# Designing a minibinder against a bacterial alpha/beta fold hydrolase

Hydrolase target: MLGLSLGGVVAQWLGIHVPERVDRLVLSNTAAYLGPANQWDRPILELLEAPDMQGTAETFLNNWFPAHMLRGDNEVVEGFRRTLLATRREGVAGSWAAVRDVDQRRTAALIQNPTLVIAGEHDTVTSADHGKELAATVPGARLTVLPTVHMANVEGQTEFLAAVVAFLAEGA

Starting minibinder: GYEEFKEFFENNPELREEVREKFPDDDDVELFLEAVFNLFGEDIDPDNYPSVILLFIQFFFILFR

The structures and binding effects described here are computed predictions, not laboratory measurements.

## Helices 3 and 4 and the binder's tail

Problem: What do L54->A and Q58->F, both in binder helix 4, do to the starting design?

Solution: Together they are predicted to impair binding. F58 extends glutamine's contact with target F80 to W64 and T83, while A54 gives up a faint touch on T83. Binder F59 loses target F80, so the new ring may compete with its neighbor, though neither swap is tested alone.

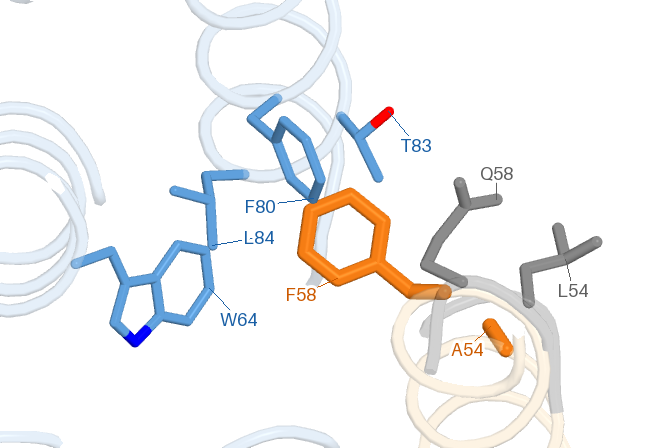
Q58->F and L54->A near target W64, F80, T83 and L84, with old side chains gray, new ones orange and target residues blue. Only one of the repeated predictions is pictured each time, with dashes for its possible hydrogen bonds; the discussion ignores those that don't recur across predictions.

Problem: How does A35->I in binder helix 3 fare?

Solution: It is strongly disfavored by the calculation. Alanine sits against target W13 and L14, but with isoleucine the binder cannot be placed with confidence. The branched side chain probably has too little room.

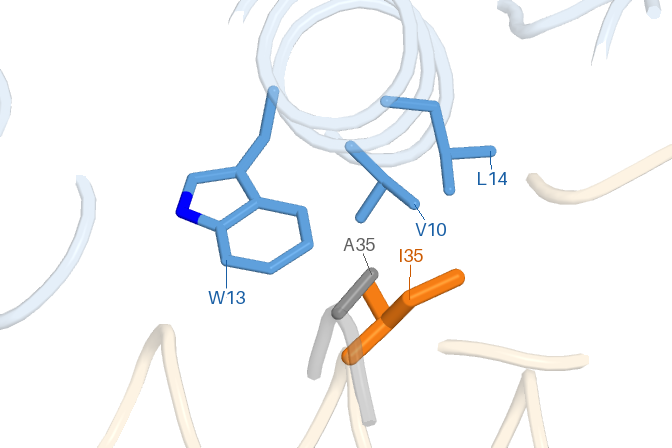
A35->I beside target V10, W13 and L14.

Problem: What follows from S51->T in helix 4?

Solution: Predicted binding is essentially unchanged. Serine contacts target T87 and hydrogen-bonds to the R88 backbone, whereas threonine rests on G91 instead. The starting design remains the current lead.

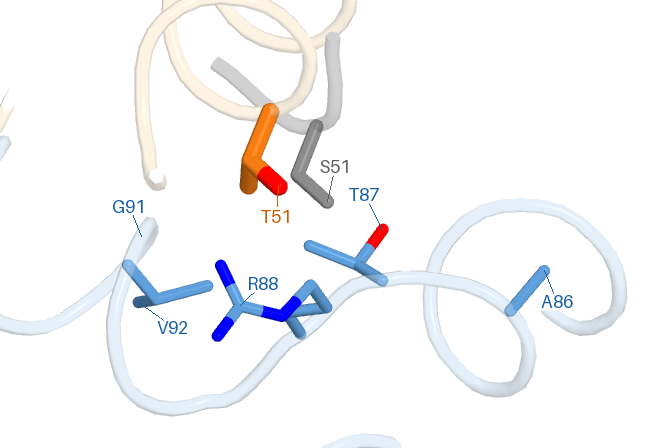
S51->T near target T87, R88 and G91.

Problem: What is the effect of F64->P in the binder's tail?

Solution: The predicted effect is positive, and this design becomes the current lead. Proline only grazes target L168, which phenylalanine packed against, but binder L63 gains target M1. Proline's restricted backbone may help position that neighbor.

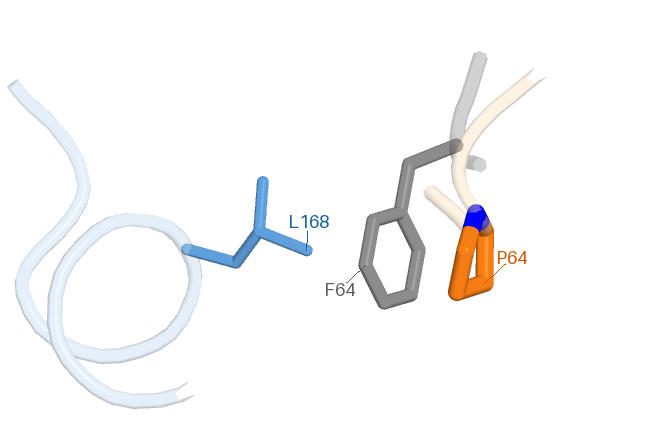
F64->P beside target L168.

Problem: Does N48->M in helix 4 alter the prediction?

Solution: The effect is neutral, so the swap is not kept. Methionine lies against target R88, E90 and G91 without asparagine's hydrogen bond to R88. Added packing may offset the lost bond.

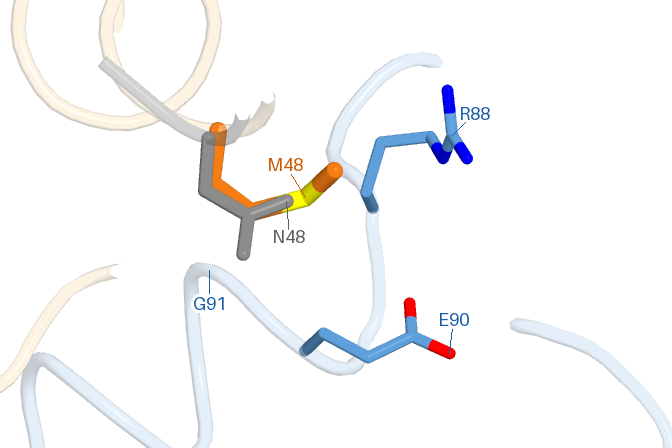
N48->M beside target R88, E90 and G91.

Problem: What happens with F56->M in helix 4 and P64->L in the tail?

Solution: The pair is disfavored by the calculation. F56 covers target L6, V10 and S95, while methionine merely brushes V10, and L64 finds no stable partner. Losing the ring's hydrophobic coverage is a plausible cost, but losing proline may also matter.

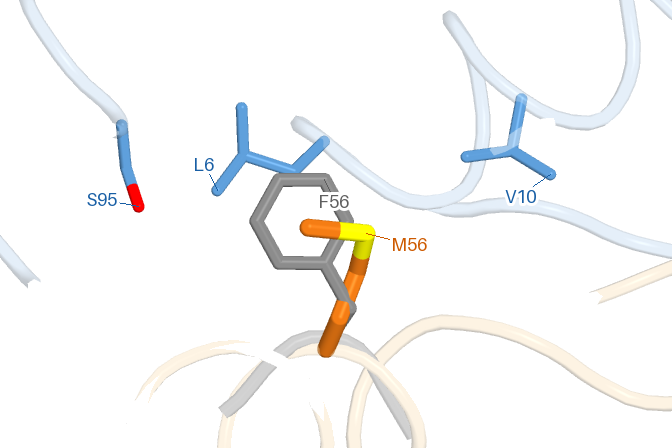
F56->M near target L6, V10 and S95.

Problem: How does A35->G in helix 3 compare with the current lead?

Solution: It is predicted to improve binding and is carried forward. Glycine only skims target V10, W13 and L14, but binder F40 gains target G94 and S95, and binder D27 forms a backbone hydrogen bond with target R21. Given the isoleucine result, minimal bulk here probably lets the helix settle better.

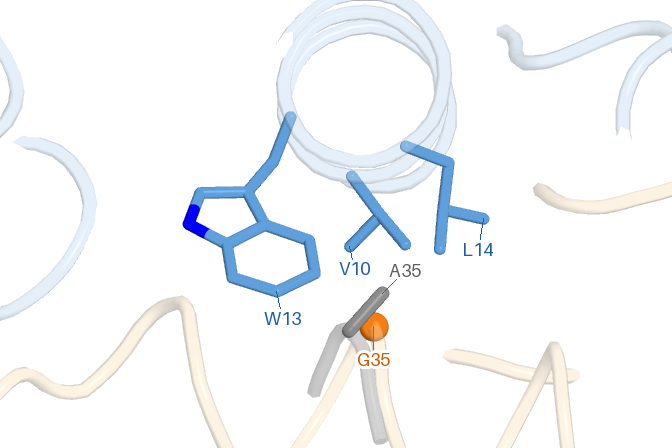
A35->G beside target V10, W13 and L14.

Problem: What does N38->S do in the same helix?

Solution: The calculation registers no real change. Both side chains lie against target W13, suggesting that this contact does not need the amide. N38 stays.

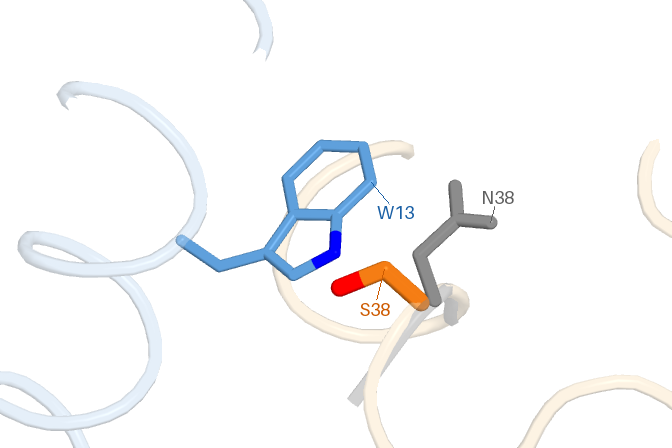
N38->S beside target W13.

Problem: What comes of L54->I in helix 4 with L63->A in the tail?

Solution: The predicted effect is strongly negative. Position 54 stays in marginal contact with target T83, but A63 abandons leucine's packing on target M1, L2, V26 and L168. Uncovering that hydrophobic patch is the likelier cause, although the swaps are not separated.

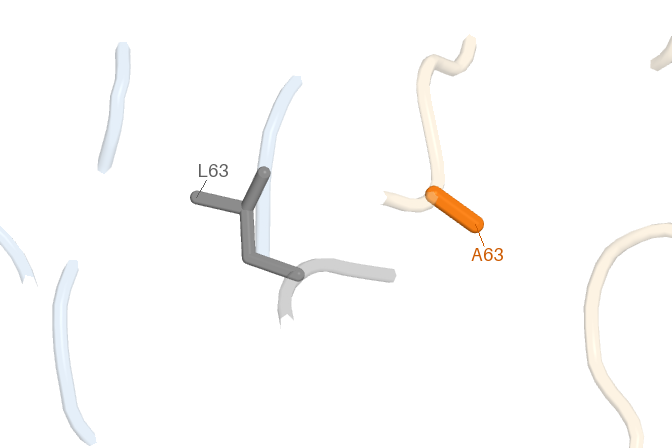
L63->A, with the old binder overlaid on the new pose and no target residue near enough to draw.

Problem: What do D47->E and N48->D in helix 4 contribute?

Solution: Predicted binding stays about level, and neither is retained. Both new side chains form salt bridges with target R88, but D48 also sits near the negatively charged target E90. Repulsion and the cost of shedding water may cancel the attraction.

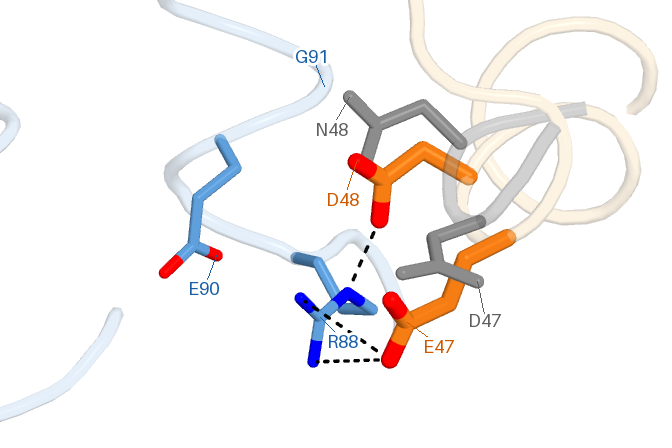
D47->E and N48->D near target R88, E90 and G91.

Problem: How is L55->M in helix 4 judged?

Solution: It is predicted to impair binding. Leucine packs against target L6, whereas methionine turns to L84 and T87, and binder F59 also loses L6. Compact, branched leucine seems to fit this spot better.

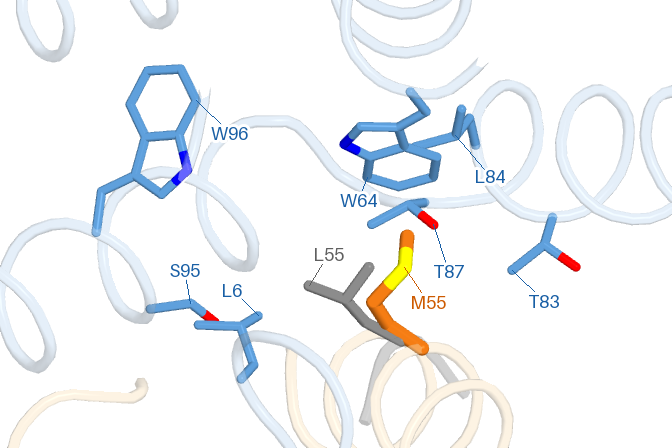
L55->M among target residues including L6, L84 and T87.

Problem: What does F60->Y do in the loop after helix 4?

Solution: The predicted effect is negative. Tyrosine keeps phenylalanine's contacts with target M1, V10 and L14 but loses A11. Its hydroxyl is probably ill suited to these nonpolar surroundings.

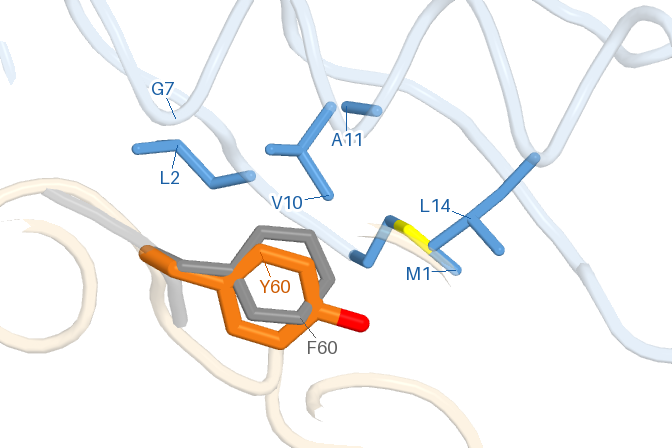
F60->Y near target M1, V10, A11 and L14.

Problem: How does P64->E change things in the tail?

Solution: The calculation disfavors it. Glutamate replaces proline's light touch on target L168 with no lasting contact. Binder L63 loses target V26, and binder R65 loses its salt bridge with target D23, consistent with proline holding the tail in place.

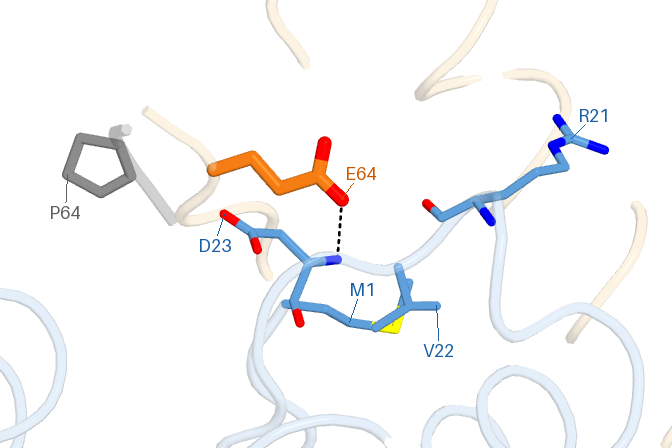
P64->E near target M1, R21, V22 and D23, with the old binder overlaid on the new pose.

## Helix 3 and the target's W13 and D101

Problem: What results from combining E34->L and D43->Y in helix 3?

Solution: The pair is favored by the calculation, and both swaps join the current lead. L34 trades a salt bridge with target R21 for packing on W13 and V18. D43 has no stable partner, whereas Y43 lies across target G94, A97, A98 and D101, hydrogen-bonding to D101. Both plausibly help by covering more surface, but their shares are unknown.

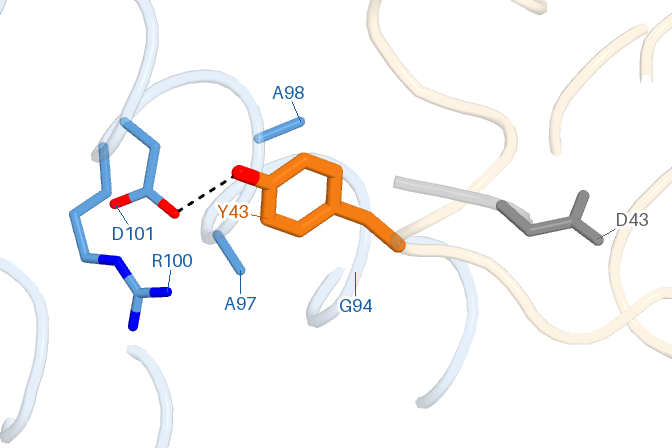
D43->Y near target G94, A97, A98 and D101, with the old binder overlaid on the new pose.

## Helix 4's end and helix 3's flank

Problem: What is the effect of F59->Y at the end of helix 4?

Solution: It is predicted to impair binding. Tyrosine preserves the backbone hydrogen bond with target L4 and the packing on L4, S5, W64, F80 and M151, so its own contacts do not explain the result. Burying a hydroxyl may be costly, and binder S51 loses its bond to the target R88 backbone.

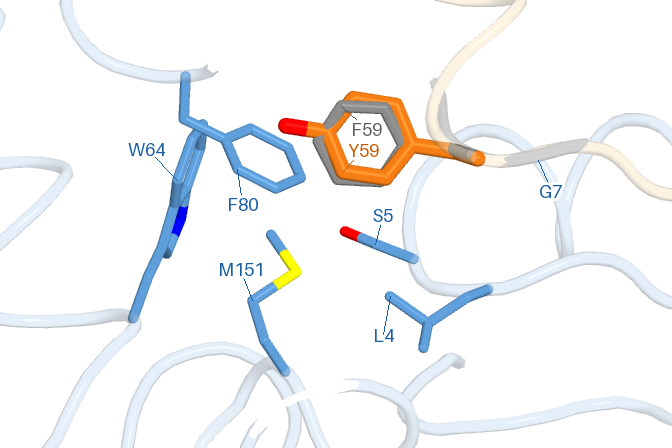
F59->Y among target L4, S5, W64, F80 and M151.

Problem: What does N38->S do now that helix 3 carries L34 and Y43?

Solution: The predicted effect is again neutral. Serine touches target W13 as asparagine does, and the current lead stands.

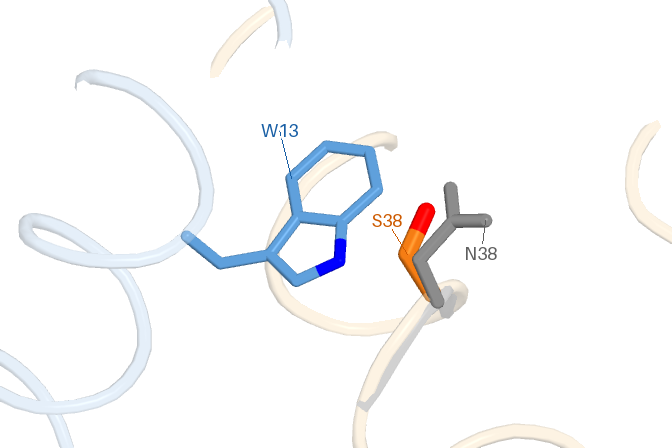
N38->S against target W13.

Problem: How does F59->H fare at the end of helix 4?

Solution: It is disfavored by the calculation. Histidine keeps the backbone bond and packing with target L4, along with M151, but loses S5, W64 and F80. With the tyrosine result, this suggests a site that prefers a fully nonpolar ring.

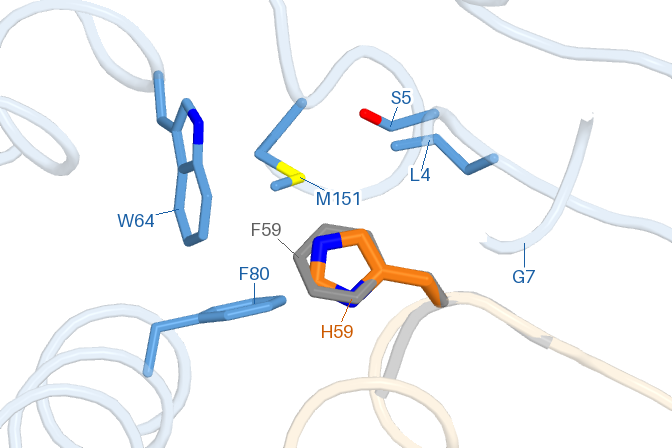
F59->H among target L4, S5, W64, F80 and M151.

Problem: What about I44->V in the loop after helix 3?

Solution: Predicted binding hardly moves, so I44 remains. Either residue rests on target G94, and isoleucine's extra carbon appears dispensable.

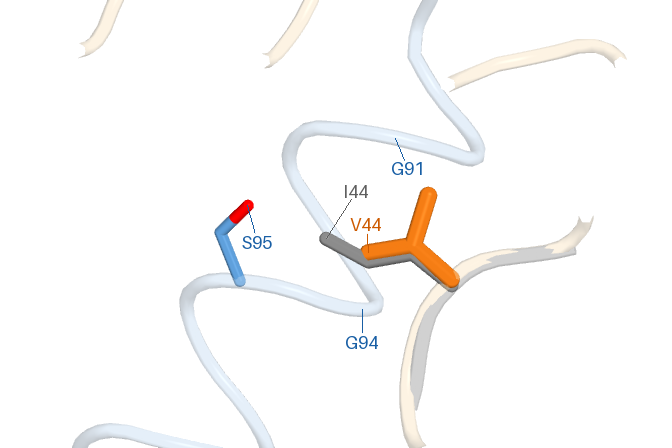
I44->V near target G91, G94 and S95.

## What the target wants

The best design combines E34->L, A35->G, D43->Y and F64->P. It has a confidently modelled interface and is predicted to bind far better than the starting design.

Best design: GYEEFKEFFENNPELREEVREKFPDDDDVELFLLGVFNLFGEYIDPDNYPSVILLFIQFFFILPR

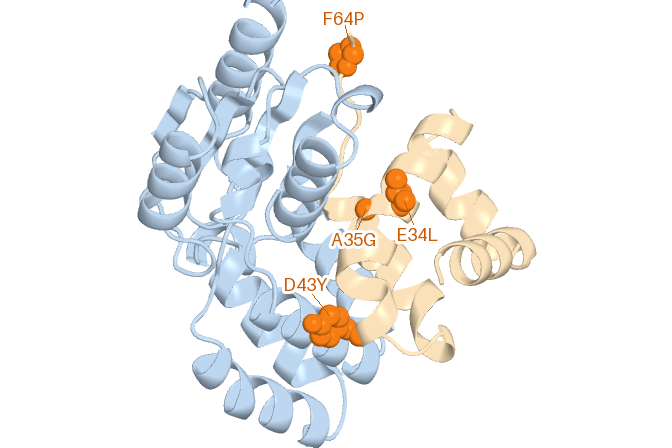
The whole final complex, with the target pale blue, the binder pale orange and side chains that differ from the start as orange spheres.

The predictions favor a largely hydrophobic interface. Binder F59 sits among target L4, W64, F80 and M151, and F60 against M1, V10, A11 and L14, while the backbones of binder F59 and F61 hydrogen-bond to target L4 and L2. Leucine is preferred to methionine at binder 55. Paired swaps also argue for keeping F56 over target L6 and L63 on the patch around target L2 and L168. Proline is the best residue tried at binder 64.

In helix 3, the calculation favors glycine at 35, facing target W13 and L14. As a pair, it favors leucine at 34 by target W13 and V18, and tyrosine at 43 reaching target D101.

Binder positions 38, 44, 47, 48 and 51 tolerate the swaps tried, and added salt bridges to target R88 bring no predicted gain. The predictions advise against bulk at 35, polar groups on the rings at 59 and 60, glutamate at 64 and, less certainly, a short side chain at 63.